# Substitutions in a minibinder against a histidine phosphatase family protein

The target is a histidine phosphatase family protein, possibly one domain of it.

Target sequence: MIVWRVGHGSALDSGFPSGPYTCTGMPEASVSRLWGMASDHSNLTHPSPYADPALRSIAAHERCGFDSREALNNWFDGWAEALDEADFEVWSYTVPDWAARVGAHGQVVFSSHEAVELSRHKFTLEQAALFA

Starting minibinder: GKLTKKEAMKLFKELIKEFKKEVNSDEFDPERINALYKMMFEVMRYLKKNGAKIDDEDEAIFRV

Backbone model:
């Protein structure tokens, strides 16, 4: 299956592109803005994958993404410029179906060990392309 | 009130324990899981802003 995920262009977490909620190794200005996003996303409109019965029991090597570009874009709506300024990009991966599980609202938990990069795109370019 | 770094670290560890218990419960409550996740994140933010070291195992919860 194809999985879509926001990942840093160069920063890694255990050898995999860092997600936007840990902010490890980023400039303080970027950290402050992205902490705002993460706090806004800790609610029922952005449910944690741990709160999904199909996704919970997430292993240390597993990561969360989306089964569509549209689901990713809706999740991060309003934050594309902040993510772009912090050098986050939209990544896509091919993942064997046995190494991924799909939850509600298009969330996917997948093994980072089995993910193969297909593409990466700048956040703001991709937002513009959706409306062109 | 503000918490000391030591009090905040203790609270963080207690929240993680409750979170793991709730996530592994046969009868889980998604609203409680999301509330614990939010509280854990805010306490972690406070700790990191004040120079505390977060165990990699605990921070991994938020890497997903």
């Amino acid at each position: 299956m194809i999985v879509w995920r926001v990942g840093h262009g160069s920063a890694l977490d255990s050898g995999f592109p860092s997600g936007p909620y840990t902010c490890t190794g980023m400039p303080e200005a970027s950290v402050s803005r992205l902490w705002g996003m993460a706090s806004d996303h800790s609610n029922l409109t952005h449910p944690s994958p741990y709160a999904d019965p199909a996704l919970r029991s997430i292993a240390a090597h597993e990561r969360c993404g989306f089964d569509s570009r549209e689901a990713l874009n809706n999740w991060f709506d309003g934050w594309a410029e902040a993510l772009d300024e912090a050098d986050f990009e939209v990544w896509s991966y091919t993942v064997p179906d046995w190494a991924a599980r799909v939850g509600a609202h298009g969330q996917v938990v997948f093994s980072s060990h089995e993910a193969v990069e297909l593409s990466r795109h700048k956040f703001t370019l991709e937002q513009a392309a959706l409306f062109a | 009130g503000k918490l000391t770094k030591k009090e905040a670290m203790k609270l963080f560890k207690e929240l993680i324990k409750e979170f793991k218990k709730e996530v592994n419960s046969d009868e889980f409550d998604p609203e409680r899981i999301n509330a614990l996740y939010k509280m854990m994140f805010e306490v972690m933010r406070y700790l990191k802003k004040n120079g505390a070291k977060i165990d990699d195992e605990d921070e991994a919860i938020f890497r997903v």

All structures here are computed, and every effect on binding comes from a calculated interface score rather than an experiment.

## Round 1: E22L, N24R

With E22L and N24R, predicted binding is essentially unchanged, and the starting design remains the reference. Both sit in the binder's first helix. Leu22 only grazes target Arg56, as the glutamate did, while Arg24 gives up the asparagine's faint contact with target Arg56 and Ser57. Neither position seems to contribute much.

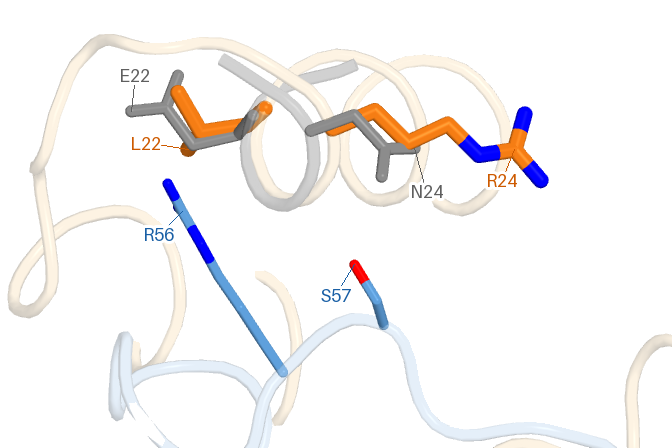
E22L and N24R near target Arg56 and Ser57, with old side chains in gray, new ones in orange and target residues in blue. Here and below, any dashes link polar atoms that lie close in one sampled model; some don't hold up in repeat predictions, and the text doesn't count them.

## Round 2: F19M, F41I, F62Y

The design carrying F19M, F41I and F62Y scores below the reference and is dropped. Binder Phe19 lay against target Tyr50, Phe41 covered target Trp35 and Ala38, and Phe62 brushed target Tyr21 and Thr22. The variant cannot be placed reliably on the target, so its new contacts are unknown. Losing two packed aromatic rings at once is a possible cause.

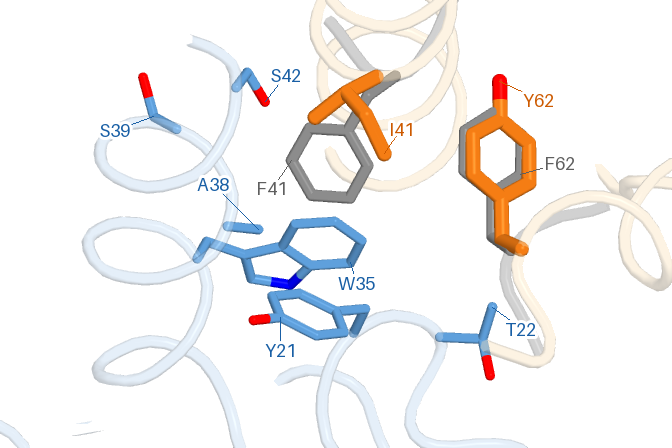
F41I and F62Y with target Tyr21, Thr22, Trp35 and Ala38.

## Round 3: N24H, S25T, F41I

N24H, S25T and F41I leave the modelled interaction about level, so the reference stands. Binder His24 stays peripheral. Thr25, in the following loop, keeps the hydrogen bond to target Arg56, which comes from the binder's backbone and needs no particular side chain. Ile41 holds target Ala38 but loses Trp35. Its tolerance here suggests that F41I alone does not explain round 2.

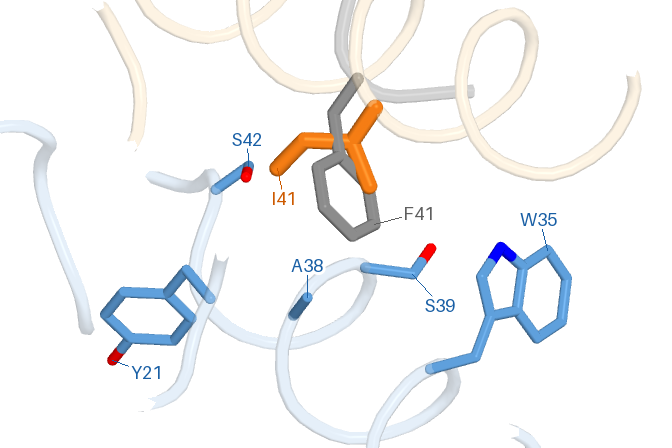
F41I beside target Trp35 and Ala38.

## Round 4: Y37D, F41M

Y37D and F41M, both in the second helix, score on a par with the reference and are not kept. Binder Tyr37 rested on target Ser48 and Tyr50, whereas the short aspartate just reaches target Ser42 and Ser48. Met41 retains only target Ala38. Neither ring appears essential in this design.

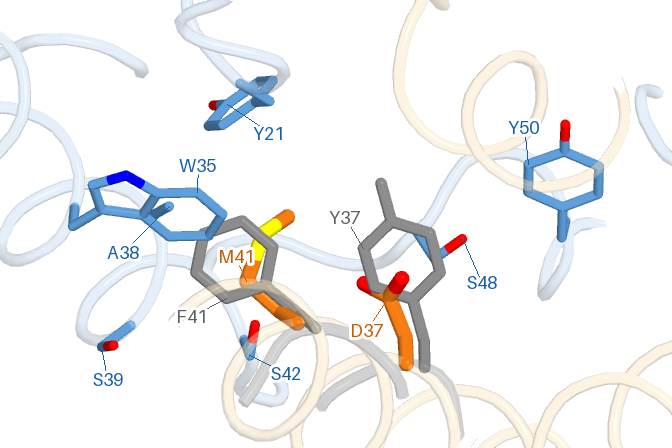
Y37D and F41M facing target Trp35, Ala38, Ser48 and Tyr50.

## Round 5: R45H, R63D

Predicted binding is stronger with R45H and R63D, and this design becomes the reference. Binder His45 lies against target Trp35, as the arginine did. In the third helix, binder Arg63 formed a salt bridge with target Asp13. Asp63 instead pairs with target Arg5 and Arg63 and hydrogen-bonds to the backbone of target Gly19.

Those two salt bridges may outweigh the like charge of nearby target Asp13 and the loss of binder Val64's backbone bonds to target Arg5 and Cys64. His45 could equally be responsible for the gain.

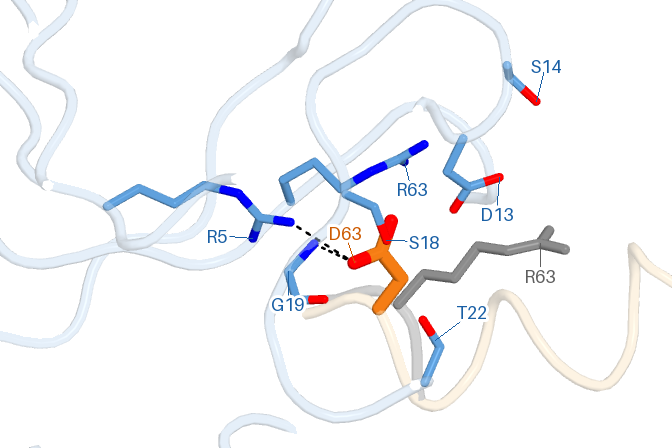
R63D among target Arg5, Asp13, Gly19 and Arg63.

## Round 6: S25R, E59Q, D63N

The combination of S25R, E59Q and D63N is inferior by the score and is discarded. Binder Arg25 preserves the backbone bond to target Arg56. Gln59 still hydrogen-bonds to target Thr24 but stops packing against Thr22. Neutral Asn63 exchanges both salt bridges for a hydrogen bond to target Asp13. The lost charge pairing is a plausible cause, although it is not isolated.

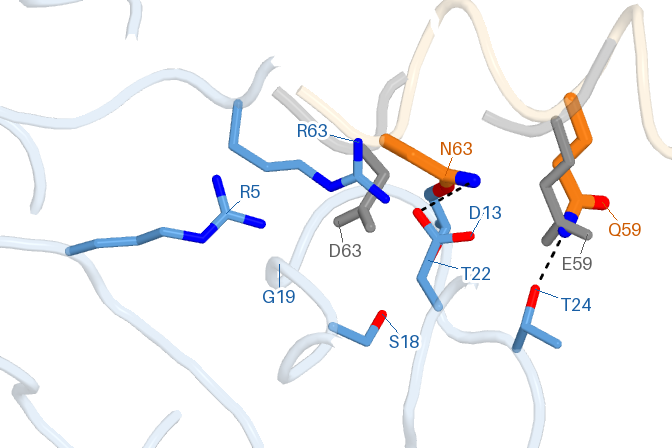
D63N and E59Q with target Arg5, Asp13, Thr22, Thr24 and Arg63.

## Round 7: Y37L, E42D

Y37L with E42D makes no appreciable difference to the score, and the reference is retained. Binder Leu37 loses target Ser48 but supplies a hydrophobic surface for target Tyr50, which apparently suffices. At binder position 42, neither acid makes a lasting contact in these models.

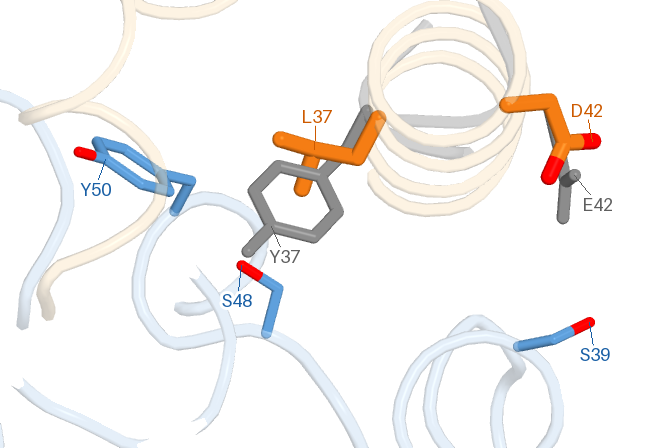
Y37L and E42D near target Ser39, Ser48 and Tyr50.

## Round 8: E22Y, V23L, F62Y

The modelled interaction gets weaker with E22Y, V23L and F62Y, so none is carried forward. Binder Tyr22 and Tyr62 remain at the fringe. Leu23 packs against target Tyr50 and Arg56 but lacks the backbone bond that Val23 made to Arg56. Nearby, binder Phe28 loses target Ala51 and Asp52. The bulkier residues may shift this end of the binder, though F62Y, shared with round 2, is also a suspect.

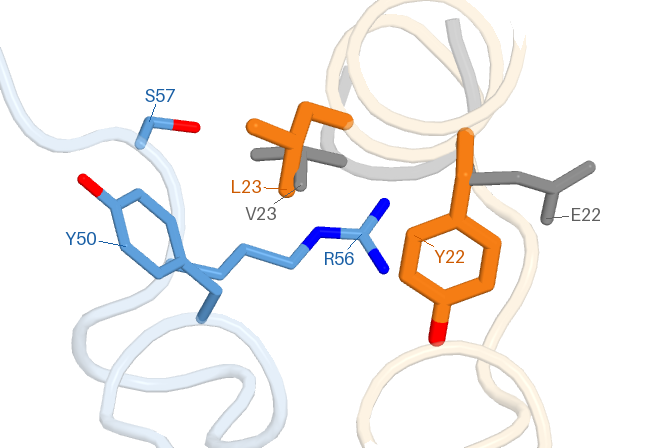
V23L and E22Y beside target Tyr50, Arg56 and Ser57.

## Round 9: M44Y, F62L, D63R

M44Y, F62L and D63R together score above the reference and replace it. Binder Met44 made only glancing contact with target Tyr21 and Trp35. Tyr44 lays its ring against target Thr22 and hydrogen-bonds to that residue's backbone, a good match for a loop with exposed polar groups. Leu62 stays marginal.

Binder Arg63 trades the aspartate's salt bridges for one with target Asp13 and bonds to the backbone of target Ala60, despite lying close to the like-charged target Arg63. Tyr44 is an attractive explanation for the gain, but the three substitutions cannot be separated.

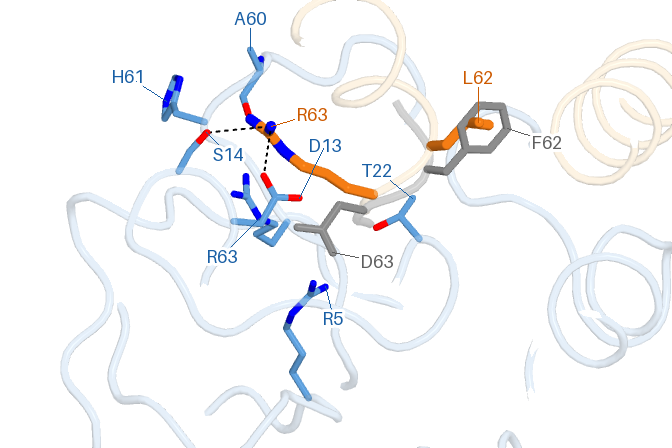
D63R and F62L with target Asp13, Thr22, Ala60 and Arg63.

## Round 10: V23Y, Y37L, R63D

Predicted binding holds steady with V23Y, Y37L and R63D, leaving the reference in place. Binder Tyr23 keeps the valine's contacts with target Tyr50 and Arg56, adds Ser57 and hydrogen-bonds to the backbone of target Ile58. Leu37 again packs only against target Tyr50. Asp63 leaves target Asp13 and pairs with target Arg5 and Arg63. Gains and losses may cancel, or each may be small.

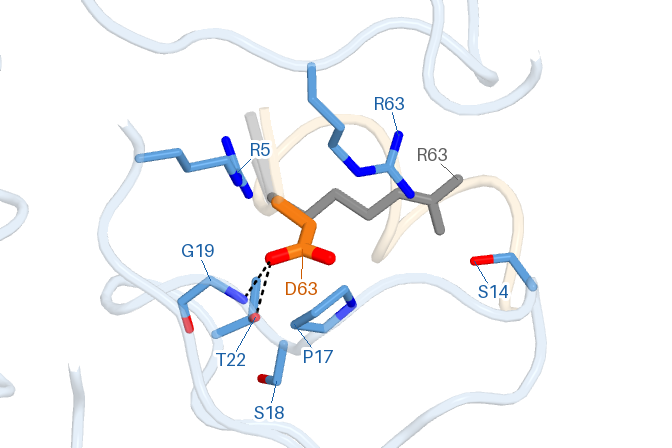
R63D near target Arg5, Gly19, Thr22 and Arg63.

## Round 11: N24Y, R63D

With N24Y and R63D, predicted binding is weaker, and the pair is set aside. Binder Tyr24 gains packing against target Ser57, while its neighbour Val23 loses packing against target Arg56. Asp63 hydrogen-bonds to target Gly19 and Thr22, but this time forms no salt bridge to replace the one with target Asp13. An acid here may be useful only when it engages the target's arginines.

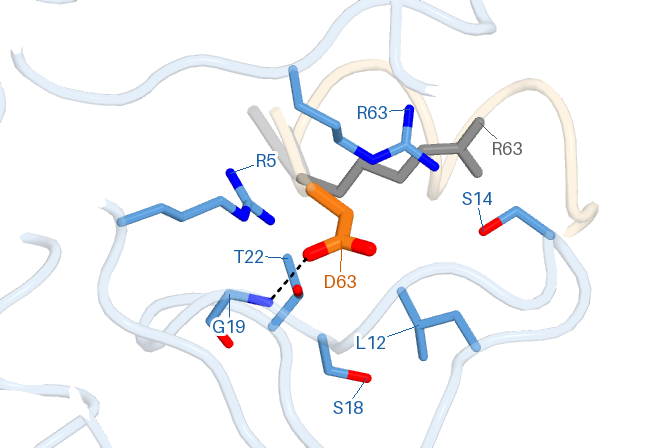
R63D with target Leu12, Gly19, Thr22 and Arg63.

## Round 12: V23Y, Y37L, V64Y

The design with V23Y, Y37L and V64Y is superior by the score and takes over as the reference. Binder Tyr23 and Leu37 repeat their contacts from round 10. At the binder's C-terminus, Tyr64 keeps the valine's backbone bonds to target Arg5 and Cys64 and its packing against Pro49 and Cys64. The larger ring also reaches target Tyr21 and Tyr50, and a hydrogen bond forms with target Ser48.

Filling this aromatic site probably helps. However, round 10 also differs at binder position 63, so the comparison does not isolate Tyr64.

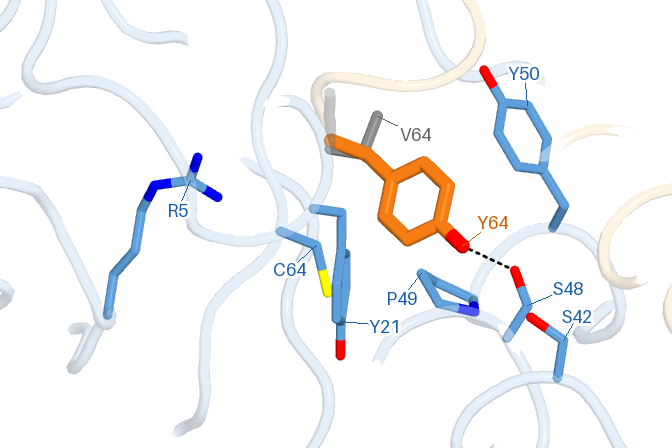
V64Y among target Tyr21, Ser48, Pro49, Tyr50 and Cys64.

## Round 13: Y23V, Y44M, Y64V

Y23V, Y44M and Y64V score far below the reference, which keeps its three tyrosines. Binder Val23 loses target Ser57 and the bond to Ile58. Met44 touches target Thr22 without bonding to its backbone. Val64 gives up target Tyr21, Ser48 and Pro49, and binder Leu37 also comes away from target Tyr50. The tyrosines appear important as a group, probably because each combines a broad ring with a hydrogen-bonding tip.

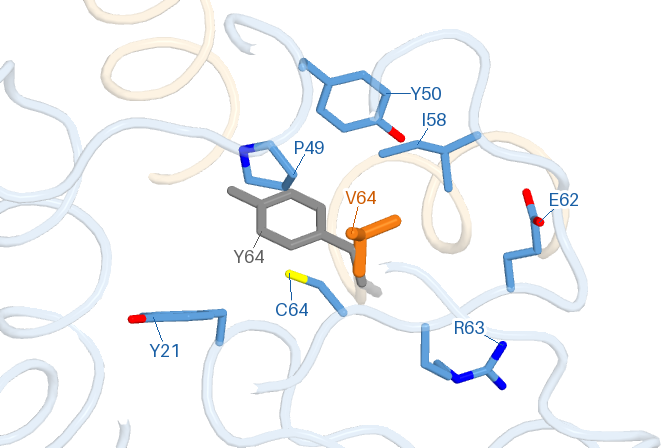
Y64V with target Tyr21, Pro49, Tyr50, Ile58 and Cys64.

## Round 14: P30Y, F41W, Y44T

The modelled interaction gets much weaker with P30Y, F41W and Y44T, and the reference is unchanged. Binder Tyr30 packs against target Ala51 and Pro53, where proline only brushed Ala51. Trp41 adds target Thr22 to the phenylalanine's contacts with Tyr21 and Ala38. Short Thr44, however, loses all sustained contact, and binder His45 loses a bond to the backbone of target Tyr21. Removing Tyr44 may be the main cost, although the added bulk could also disturb the second helix.

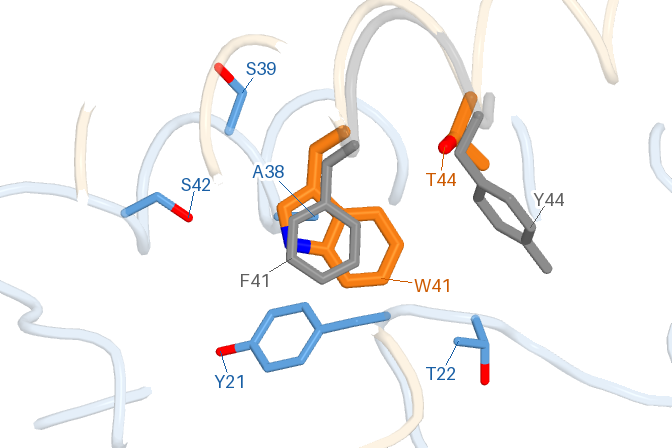
F41W and Y44T facing target Tyr21, Thr22 and Ala38.

## Round 15: D26K, A60V

D26K and A60V score about the same as the reference and are not adopted. Binder loop position 26 stays clear of the target with either charge. Binder Val60 meets target Ala60 more fully than the alanine did, but this small hydrophobic contact brings no evident benefit.

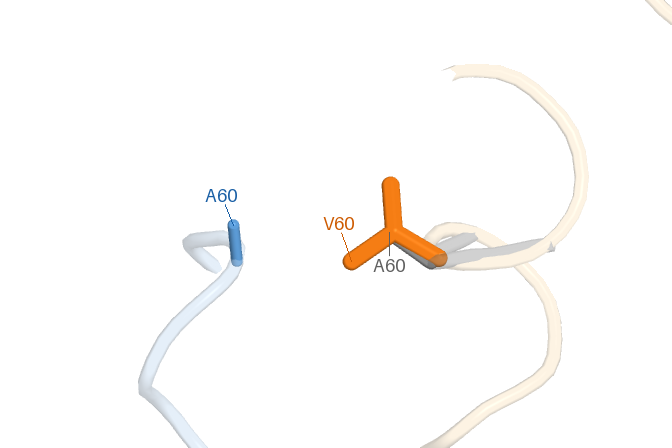
A60V opposite target Ala60.

## Round 16: K20L, N34D

K20L and N34D make the modelled interaction stronger, giving a new reference. Binder position 20 has no persistent target contact before or after. Asp34 keeps the asparagine's packing against target Ser42 and Asn43 and its bond to the backbone of Ser48. It loses target Pro47 but adds a second hydrogen bond to Ser48, while binder Tyr64 loses its own bond to that serine. A carboxylate is a good acceptor for such a polar loop, though an indirect effect of Leu20 remains possible.

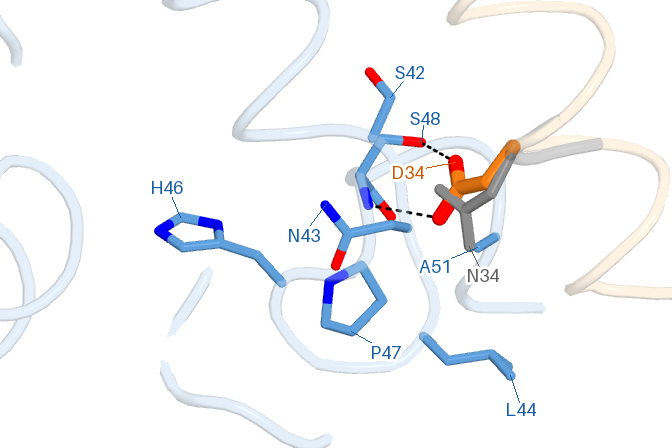
N34D beside target Ser42, Asn43, Pro47 and Ser48.

## The final design

The round 16 design is the best overall, with a confidently modelled interface and far stronger predicted binding than the start. It carries K20L, V23Y, N34D, Y37L, M44Y, R45H, F62L and V64Y.

Final sequence: GKLTKKEAMKLFKELIKEFLKEYNSDEFDPERIDALLKMMFEVYHYLKKNGAKIDDEDEAILRY

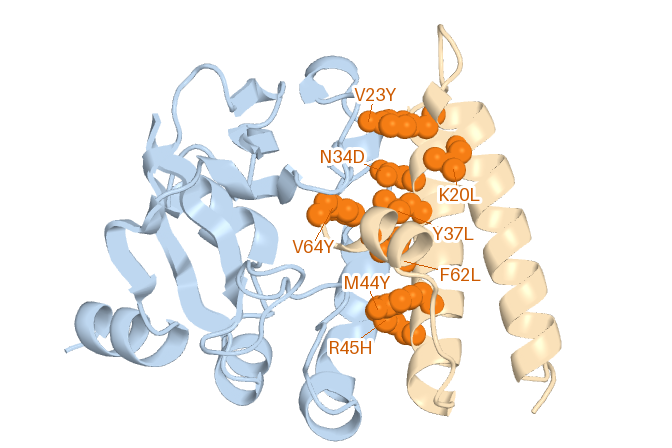
The final complex, with the target in pale blue, the binder in pale orange and side chains that differ from the start as orange spheres.

## What the target wants from a binder

The predictions favor surrounding target Tyr50 with hydrophobic side chains, here binder Phe19, Tyr23, Ile33, Leu37, Ile61 and Tyr64. Binder Phe28 extends this packing to target Ala51, Pro53 and Arg56. Tyrosines are favored collectively at binder position 23, reaching target Ile58, at 44, against target Thr22, and at 64, between target Tyr21 and Tyr50.

They also favor a short hydrogen-bond acceptor at binder position 34 for target Ser48, and accept histidine at 45 against target Trp35. Binder position 63 seems to suit a charge that finds a partner, either arginine with target Asp13 or aspartate with target Arg5 and Arg63. The best design also anchors its C-terminal backbone to target Arg5 and Cys64.

Binder positions 26, 37, 42 and 60 tolerate the substitutions tried, and 41 accepts smaller hydrophobic residues in the starting design. The predictions argue against shrinking the three tyrosines together, leaving position 63 without a salt bridge, or counting on added bulk at the rim, such as tyrosine at 22, 24, 30 or 62. Every round changes several residues, so these preferences are firmer for the combinations than for any single position.